# Walking through computed changes to a nanobody against a polymer-forming cytoskeletal protein

The target is a polymer-forming cytoskeletal protein from the FCB group, possibly a single domain of it.

Target sequence: MQTKEKPTYTIIGTTTVIDGPVHVNGDIIIGGTIKSNIDAKGTVRIPEGGLVDGNIRAKEVHLNGRVTKGIYADEKIVLGIKSEFSGELVTKKLVVEEGAQISGKMQVTEKKANKIIESVNESE

Starting nanobody, numbered sequentially from its first residue: DVQLQESGGGLVQAGGSLRLSCAASGSTGGIFYMGWWRQAPGKEREFVARINFLGGTKLADSVKGRFTISIDSAENTLALQMNRLKPEDTAVYYCFAKGDSDYWGQGTQVTVSS

Predicted starting complex, target first:
């Protein structure tokens, strides 16, 4: 049995349209439409019918809907059976389920993320 | 919010080399990629090179084989090595970062004389 953490969840219902960027310090499920970029610290899940008209940066992205621009996931992207994706994706691991519709440029590499610059006030 | 500071521009003879640097500060953890754009007088700003957070690069056709984009891990900066410079490379070079928004530096002048 897998012990499930209690993350902070954000759920965007199927009839919801957000016309602006979304920043989530946790996980998000997008059943509706986001007309801009998404920046999540955790997992972005987009079930069938969900649409992101923008770029996604997240730890993981699980897609069964549509994304119109790039997907930039630190760890993993799963393109599920209902997914439609045309654009750029960059990640360490890619899972493509039978039936996914994909085109575009893909970079899948085990390289560690480059830390280009650290804030002086938040250096580690 | 991300602040970008370029350095390394200057005057160089054709055939010479320059190395541009860009330091970023602020909330840099969400940057997808950084890169360089340039703008010559009377022209639109044009793409030069980019490097993403996992090290993949893309260069404009006009600079392939002459320019190299990299992360300088010792200086923690973005670098653009420009070799075999031509007068056509004369421009203001802007550091660019793509993240939650588009971030631009103030630019550094590169002048290549014949």
């Amino acid at each position: 049995m897998q012990t499930k953490e209690k993350p902070t969840y954000t759920i965007i219902g199927t009839t919801t349209v957000i016309d602006g960027p979304v920043h989530v310090n946790g996980d998000i499920i997008i059943g509706g439409t986001i007309k801009s970029n998404i920046d999540a610290k955790g997992t972005v899940r987009i079930p069938e019918g969900g649409l992101v008209d923008g770029n996604i940066r997240a730890k993981e992205v699980h897609l069964n809907g549509r994304v119109t621009k790039g997907i930039y996931a630190d760890e993993k992207i799963v393109l599920g059976i209902k997914s439609e994706f045309s654009g750029e994706l960059v990640t360490k691991k890619l899972v493509v389920e039978e039936g996914a519709q994909i085109s575009g440029k893909m970079q899948v590499t085990e390289k560690k993320a480059n830390k280009i610059i650290e804030s002086v006030n938040e250096s580690e | 919010d991300v602040q970008l500071q370029e350095s390394g521009g200057g005057l160089v003879q054709a055939g010479g080399s320059l190395r541009l640097s860009c330091a970023a500060s602020g909330s840099t953890g969400g940057i997808f990629y950084m890169g360089w754009w340039r703008q010559a007088p009377g022209k639109e700003r044009e793409f030069v090179a980019r490097i993403n957070f996992l090290g993949g690069t893309k260069l404009a056709d006009s600079v392939k084989g002459r320019f190299t984009i990299s992360i300088d891990s010792a200086e923690n900066t973005l670098a653009l090595q420009m070799n075999r410079l031509k007068p056509e490379d004369t421009a203001v070079y802007y550091c660019f970062a793509k993240g939650d928004s588009d971030y631009w530096g103030q630019g550094t002048q590169v002048t290549v004389s014949s």

No laboratory affinity measurements support what follows: the structures and the binding outcomes alike are computed predictions.

1. The first mutant carries two changes, Phe32 to Trp in CDR1 and Leu54 to Val in CDR2. The incumbent, meaning the best design so far, is here the starting nanobody, and the model cannot place it reliably on the target, so neither old residue has a contact we can trust. Once the Phe32 to Trp, Leu54 to Val variant is considered, binding is expected to decrease relative to the incumbent, which stays as it was. The mutant has no dependable placement either. Trp is bulkier than Phe and Val is smaller than Leu, but no contacts show whether either difference matters.

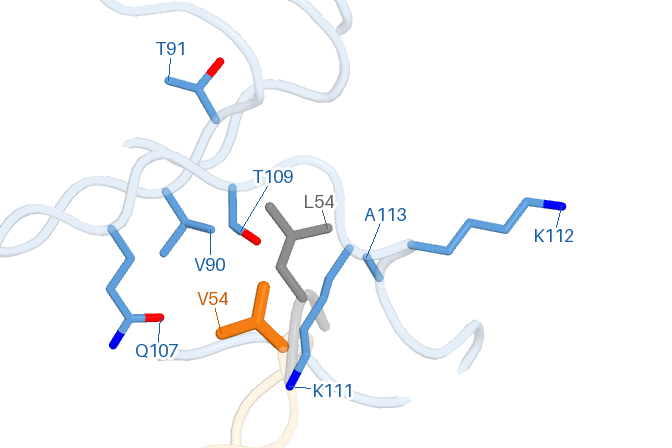
Close-up of Leu54 to Val, with the old side chain in gray, the new one in orange and target residues, including Val90, Thr91 and Thr109, in blue. Only one of the repeated predictions is pictured each time, with dashes for its possible hydrogen bonds; the description keeps to bonds found in a majority of the models.

2. The next mutant changes Leu54 to Phe in CDR2 and Lys98 to Asn in CDR3. In the incumbent, still the starting nanobody, the contacts of both residues remain unresolved. With Leu54 to Phe and Lys98 to Asn in place, predicted binding falls, and the incumbent is kept. The new residues have no trustworthy contacts. Phe adds an aromatic ring and Asn removes a positive charge, yet the model cannot tell us which change, if either, is responsible.

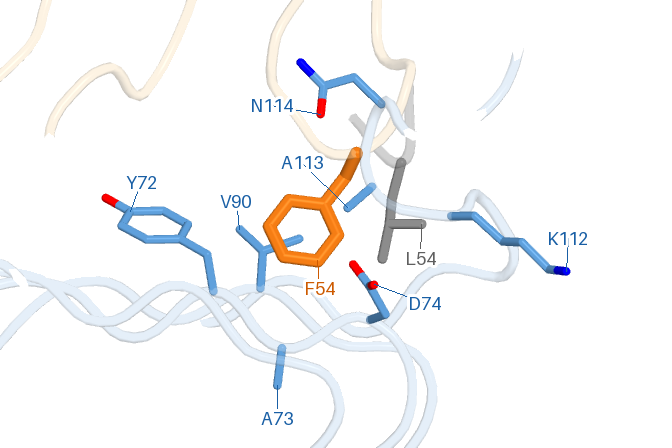
Close-up of Leu54 to Phe, with target residues Tyr72, Ala73, Val90 and Asn114 among those drawn.

3. This mutant has three changes: Thr28 to Ser in CDR1, and Gly55 to Val and Gly56 to Pro in CDR2. The old residues again have no settled contacts. With Thr28 to Ser, Gly55 to Val and Gly56 to Pro, this binder is predicted to grip the target worse, so the incumbent stands. No reliable placement emerges. Replacing two flexible glycines with more restricted residues may stiffen the CDR2 loop unhelpfully, though that is only an inference, and the Ser change is mixed in with it.

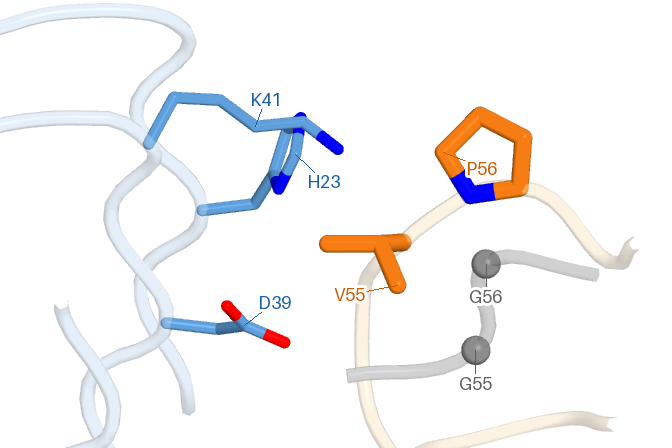
Close-up of Gly55 to Val and Gly56 to Pro, the old binder laid onto the new pose, with target residues His23, Asp39 and Lys41.

4. Here Asn52 becomes Asp and Gly56 becomes Leu, both in CDR2. As before, the incumbent offers no dependable contacts for either position. The effect of Asn52 to Asp and Gly56 to Leu on binding is predicted to be unfavorable, and the incumbent does not change. The mutant's placement is uncertain too. One change adds a negative charge and the other a greasy side chain, but the contacts do not explain the result.

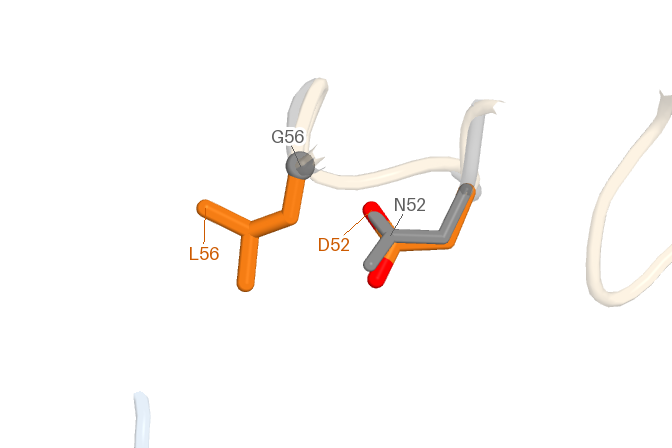
Close-up of Asn52 to Asp and Gly56 to Leu, the old binder laid onto the new pose, with no target residue close enough to be drawn.

5. This mutant changes two neighbors in CDR1, Gly30 to Val and Ile31 to Val. Their old contacts are unresolved. Once the Gly30 to Val, Ile31 to Val variant is considered, binding is expected to increase relative to the incumbent, and both changes are carried forward. Now the model shows contacts: Val30 packs against target Asp39 and Arg57, while Val31 nestles against target Ile117 and Val120 and its backbone hydrogen-bonds to Asn121. A likely contribution is the match between Val31 and two hydrophobic target residues, but the pair was tested together.

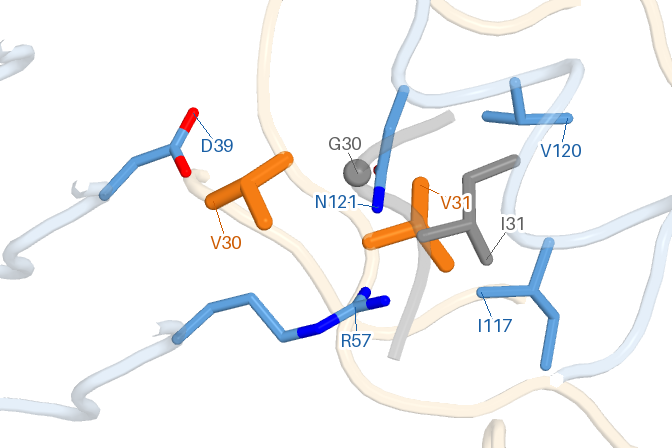
Close-up of Gly30 to Val and Ile31 to Val, with target residues Asp39, Arg57, Ile117, Val120 and Asn121.

6. Three changes come next: Thr28 to Asp and Phe32 to Tyr in CDR1, and Lys58 to Glu in CDR2. In the incumbent, Thr28 only grazes target Ser123; Phe32 lies against Asn37, Asn55, Ile56, Arg57 and Tyr72; and Lys58 sits near target Lys105, positive beside positive. With Thr28 to Asp, Phe32 to Tyr and Lys58 to Glu in place, predicted binding rises by a large margin, and all three are carried forward. Glu58 now forms a salt bridge with Lys105, Tyr32 keeps Asn55, Arg57 and Tyr72, and Asp28 has only a light touch on Val120. The backbone of Thr57 gains a hydrogen bond to Gln107, while Leu54 loses Ala113 and Asn76 loses its contacts with Ile116. Trading charge repulsion for attraction at position 58 is the plainest likely reason, though the three changes are not separated.

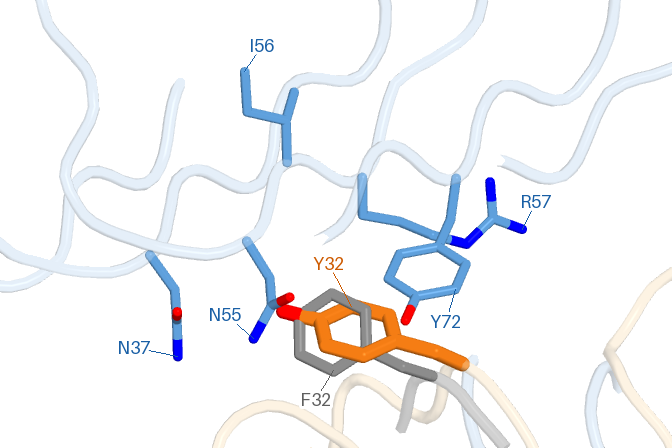
Close-up of Phe32 to Tyr, with target residues Asn37, Asn55, Ile56, Arg57 and Tyr72.

7. This mutant changes Thr57 to Ser in CDR2 and Ser101 to Arg in CDR3. The backbone of Thr57 hydrogen-bonds to target Gln107; Ser101 has no lasting contact. With Thr57 to Ser and Ser101 to Arg, this binder is predicted to grip the target better, and both changes are kept. Curiously, Ser57 now only brushes Gln107, and Arg101 still finds no steady partner. The listed contacts do not explain the gain.

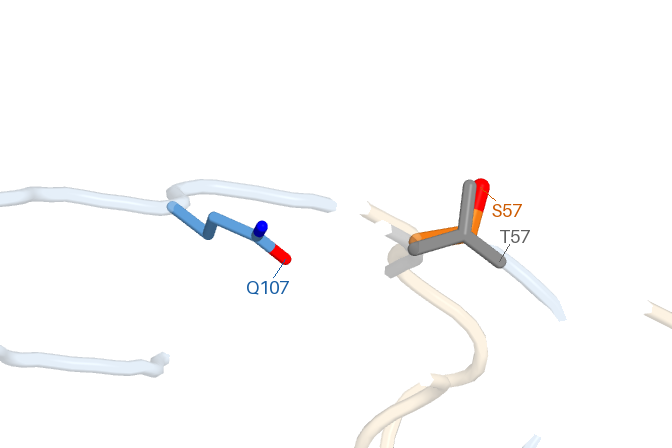
Close-up of Thr57 to Ser, with target residue Gln107.

8. Two adjacent CDR2 residues change here, Phe53 to Met and Leu54 to Val. In the incumbent, Phe53 packs against target Arg57, Tyr72, Ala73, Val90 and Ile117, and shares a backbone-to-backbone hydrogen bond with Asn114. Leu54 covers Val90, Thr91, Lys92 and Thr109. The effect of Phe53 to Met and Leu54 to Val on binding is predicted to be strongly unfavorable, and the incumbent stays. The model no longer places the binder with confidence. Losing an aromatic ring at 53 and some hydrophobic bulk at 54 probably weakens this packing, but the two losses cannot be told apart.

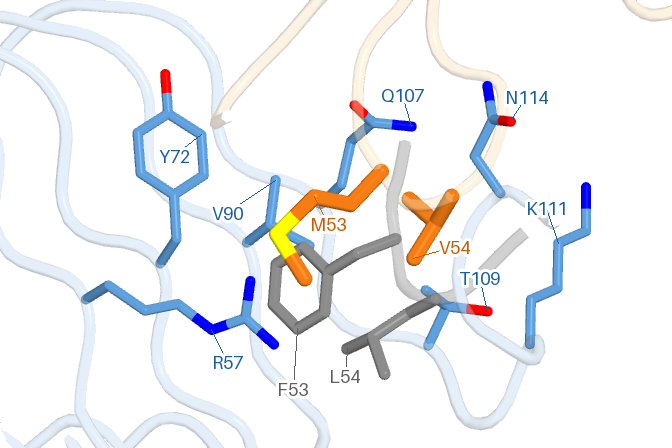
Close-up of Phe53 to Met and Leu54 to Val, with target residues including Arg57, Tyr72, Val90, Thr109 and Asn114.

9. This mutant combines Asp28 to Arg in CDR1 with Asn52 to Trp in CDR2. In the incumbent, Asp28 makes backbone-to-backbone hydrogen bonds with target Val120 and Glu122, and its side chain hydrogen-bonds to the backbone of Glu124. Asn52 packs on Val90, hydrogen-bonds to Gln107 and uses its backbone to bond to Asn114. Once the Asp28 to Arg, Asn52 to Trp variant is considered, binding is expected to decrease greatly relative to the incumbent, which is retained. No reliable placement survives. Trp is far larger than Asn and lacks its amide, so it is poorly suited to replace the Gln107 contact; the part played by Arg28 is unclear.

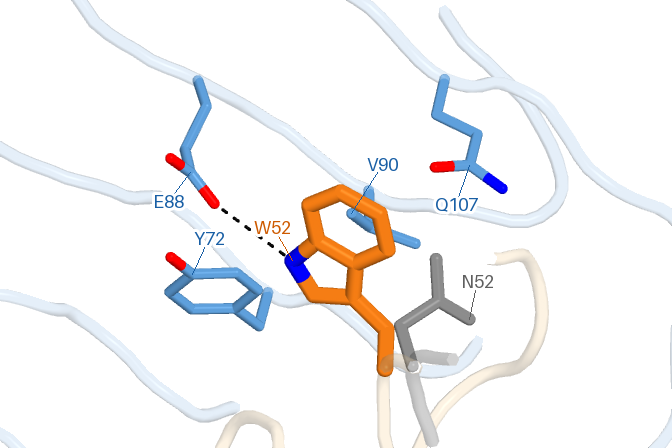
Close-up of Asn52 to Trp, with target residues Tyr72, Glu88, Val90 and Gln107.

10. Asp28 becomes Thr and Tyr32 becomes Phe, both in CDR1. Asp28 has the hydrogen bonds just described, and Tyr32 packs on target Asn55, Arg57 and Tyr72. With Asp28 to Thr and Tyr32 to Phe in place, predicted binding falls steeply, and the incumbent stays. Thr28 merely skims Ser123. Phe32 actually touches more, adding Asn37 and Ile56, and Leu54 gains Ala113, but backbone hydrogen bonds from Gly29 to Val120 and from Val30 to Asn121 disappear. The lost hydrogen bonds along this loop probably outweigh the added packing.

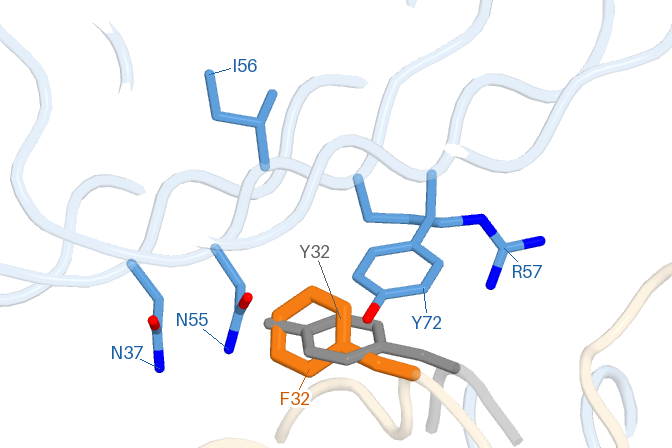
Close-up of Tyr32 to Phe, with target residues Asn37, Asn55, Ile56, Arg57 and Tyr72.

11. This mutant changes Val31 to Ile in CDR1 and Gly56 to Glu in CDR2. Val31 packs on target Ile117 and Val120, with a backbone hydrogen bond to Asn121; Gly56 makes only slight contact with Gln107. With Val31 to Ile and Gly56 to Glu, this binder is predicted to grip the target much worse, and the incumbent remains. Ile31 keeps Ile117 and the hydrogen bond but loses Val120. Glu56 packs on Gln107, while Asn52 loses Val90. The larger Ile may fit this spot less well than Val, but the Glu change clouds that reading.

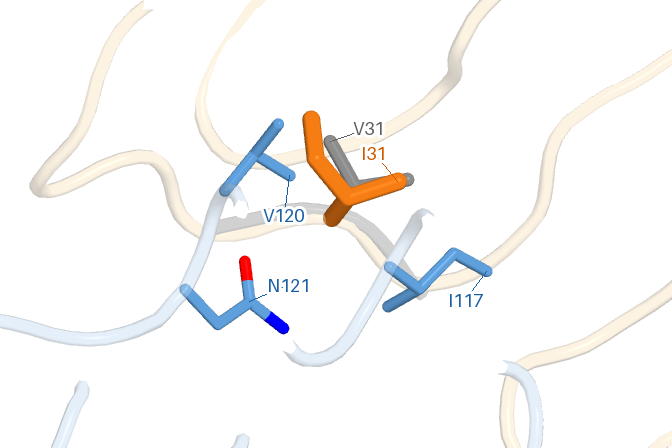
Close-up of Val31 to Ile, with target residues Ile117, Val120 and Asn121.

12. Two CDR1 changes are paired, Asp28 to Thr and Val30 to Gln. Asp28 holds Val120, Glu122 and Glu124 through hydrogen bonds; Val30 packs on target Asp39 and Arg57, and its backbone bonds to Asn121. The effect of Asp28 to Thr and Val30 to Gln on binding is predicted to be strongly unfavorable, so neither is adopted. Thr28 has no lasting contact. Gln30 gains a hydrogen bond to Asp39 but gives up Arg57 and Asn121, and contacts with Val120 from Val2, Gly29 and Val31 vanish. One new polar contact probably cannot repay so many losses.

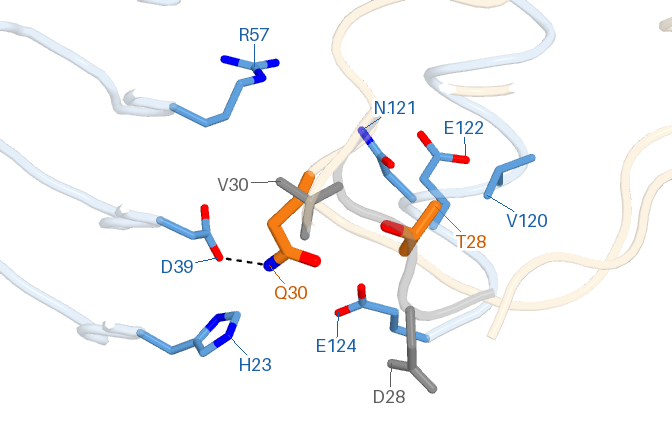
Close-up of Asp28 to Thr and Val30 to Gln, with target residues including Asp39, Arg57, Val120, Glu122 and Glu124.

13. Three changes are made together: Tyr32 to Phe in CDR1, and Gly56 to Val and Glu58 to Thr in CDR2. Tyr32 packs on Asn55, Arg57 and Tyr72, Gly56 lightly meets Gln107, and Glu58 forms its salt bridge with target Lys105. Once the Tyr32 to Phe, Gly56 to Val, Glu58 to Thr variant is considered, binding is expected to decrease greatly relative to the incumbent, which is kept. The placement becomes unreliable. Thr is uncharged and cannot form the salt bridge, a likely part of the loss, though not an isolated one.

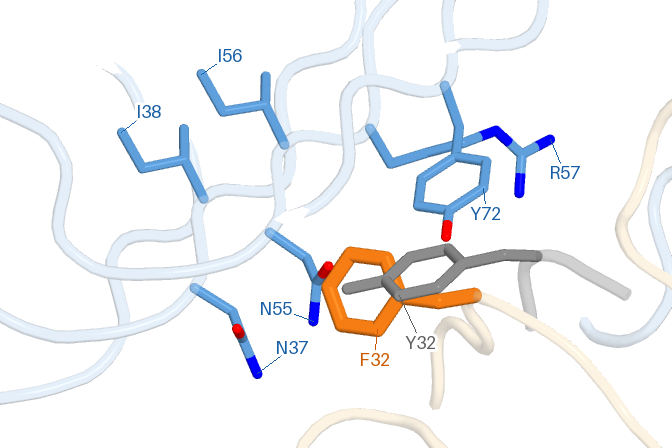
Close-up of Tyr32 to Phe, with target residues including Asn37, Asn55, Ile56, Arg57 and Tyr72.

14. This mutant changes Tyr33 to Trp in CDR1 and Gly56 to Asn in CDR2. Tyr33 lies at the fringe of target Tyr72, Glu88 and Ile117, and Gly56 at the fringe of Gln107. With Tyr33 to Trp and Gly56 to Asn in place, predicted binding falls sharply, and the incumbent holds. Trp33 makes the same light contacts as Tyr33, and Asn56 even packs on Gln107 and Thr109. The contacts do not explain the loss.

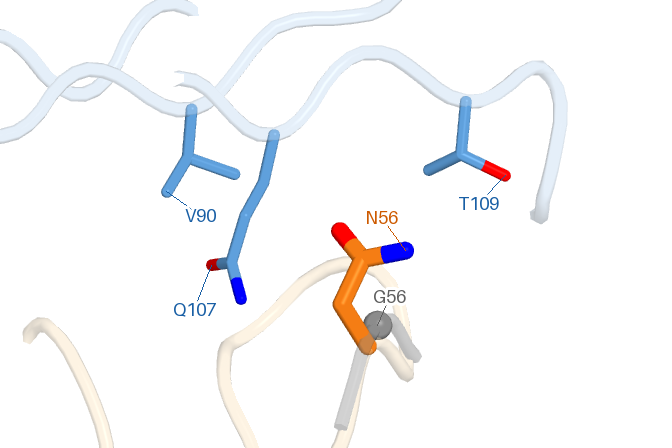
Close-up of Gly56 to Asn, with target residues Val90, Gln107 and Thr109.

15. Ser27 becomes Arg and Gly29 becomes Met in CDR1, and Phe53 becomes Tyr in CDR2. Ser27 packs on target Glu124, Gly29 shares a backbone-to-backbone hydrogen bond with Val120, and Phe53 has the broad packing and the Asn114 bond seen earlier. With Ser27 to Arg, Gly29 to Met and Phe53 to Tyr, this binder is predicted to grip the target much worse, and the incumbent stays. Arg27 has no steady contact, despite the negative Glu124 nearby. Met29 bonds through its backbone to Ser119 instead. Tyr53 keeps Arg57, Tyr72, Val90 and the Asn114 bond, and adds hydrogen bonds to Asp74 and to the backbone of Tyr72, Ala73 and Asp74. Val2 loses Val120, and Asp28 loses its backbone bonds to Val120 and Glu122. The new bonds at 53 apparently do not offset the losses in CDR1.

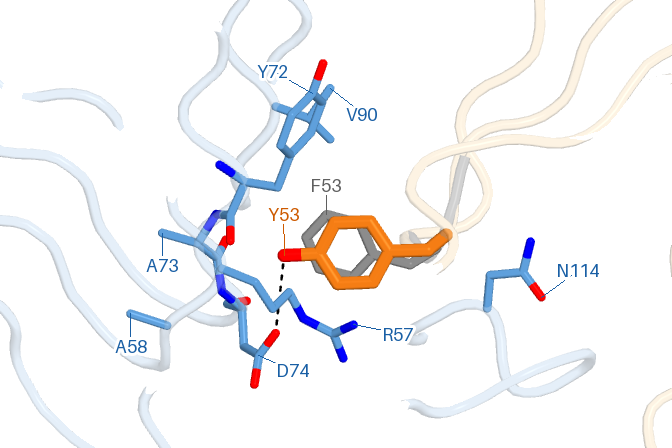
Close-up of Phe53 to Tyr, with target residues including Arg57, Tyr72, Ala73, Asp74 and Asn114.

16. This mutant puts Phe at two CDR1 positions, Val30 to Phe and Tyr32 to Phe. Val30 packs on Asp39 and Arg57 with a backbone bond to Asn121; Tyr32 packs on Asn55, Arg57 and Tyr72. The effect of Val30 to Phe and Tyr32 to Phe on binding is predicted to be strongly unfavorable, and the incumbent is unchanged. Phe30 packs on His23, Asn37, Asp39 and Asn121, and Phe32 again reaches Asn37 and Ile56. Ala24 gains Ile116 and Leu54 gains Ala113, yet Asp28 and Gly29 lose their backbone bonds to Val120, and Asp28 its bond to Glu122. The bulk of Phe30 may disturb the neighboring loop.

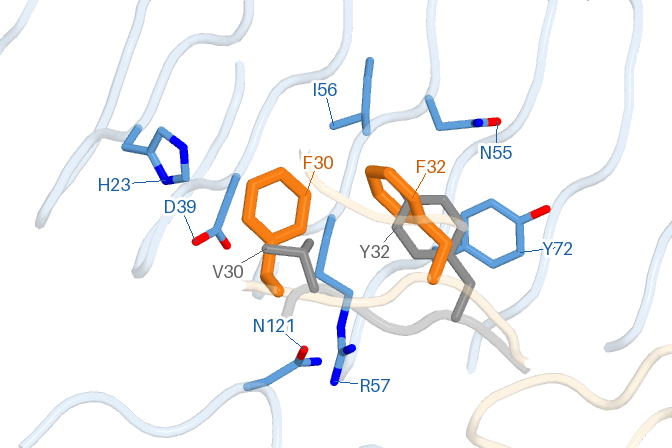
Close-up of Val30 to Phe and Tyr32 to Phe, with target residues including His23, Asp39, Arg57, Tyr72 and Asn121.

The overall best is the seventh mutant, with Asp28, Val30, Val31, Tyr32, Glu58, Ser57 and Arg101. It is predicted to bind far better than the starting nanobody, and its modelled interface carries moderate confidence.

Best design: DVQLQESGGGLVQAGGSLRLSCAASGSDGVVYYMGWWRQAPGKEREFVARINFLGGSELADSVKGRFTISIDSAENTLALQMNRLKPEDTAVYYCFAKGDRDYWGQGTQVTVSS

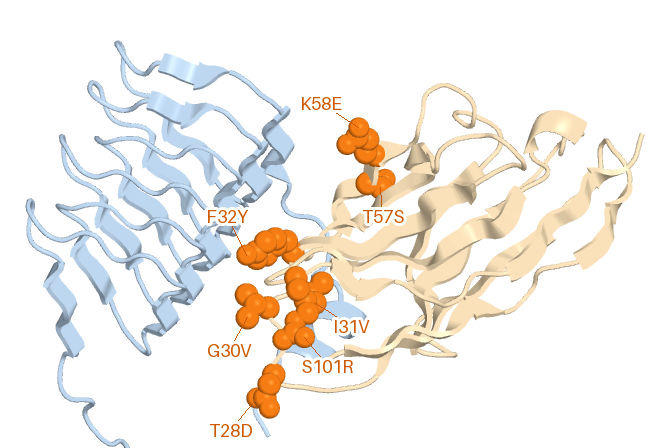
The whole final complex, with the target in pale blue, the binder in pale orange and the side chains that differ from the start as orange spheres.

What does this target want from a binder? The predictions favor a CDR1 loop that runs along target residues 117 to 124 through backbone hydrogen bonds. Asp28 suits it better than Arg or Thr in every combination tried. Small, hydrophobic Val works at 30 and 31; Gln or Phe at 30, and Ile at 31, accompany predicted losses. Tyr32 is favored over Phe, even though Phe touches more of the target, so added packing alone is a poor guide.

In CDR2, the predictions favor an aromatic Phe at 53 and a Leu at 54 against the patch around Tyr72 and Val90, with Asn at 52 for its contacts with Gln107 and Asn114. Position 58 wants a negative charge facing Lys105; a positive one there is best avoided. Gly56 is best left alone, since every replacement tried comes with a predicted loss. Arg50, which pairs with target Glu88, and Met34, which packs on Ile116 and Ile117, look useful but were never varied.

Nearly all of this rests on changes made together, so each preference is a hypothesis to test singly. The benefit of Ser57 and Arg101 remains unexplained.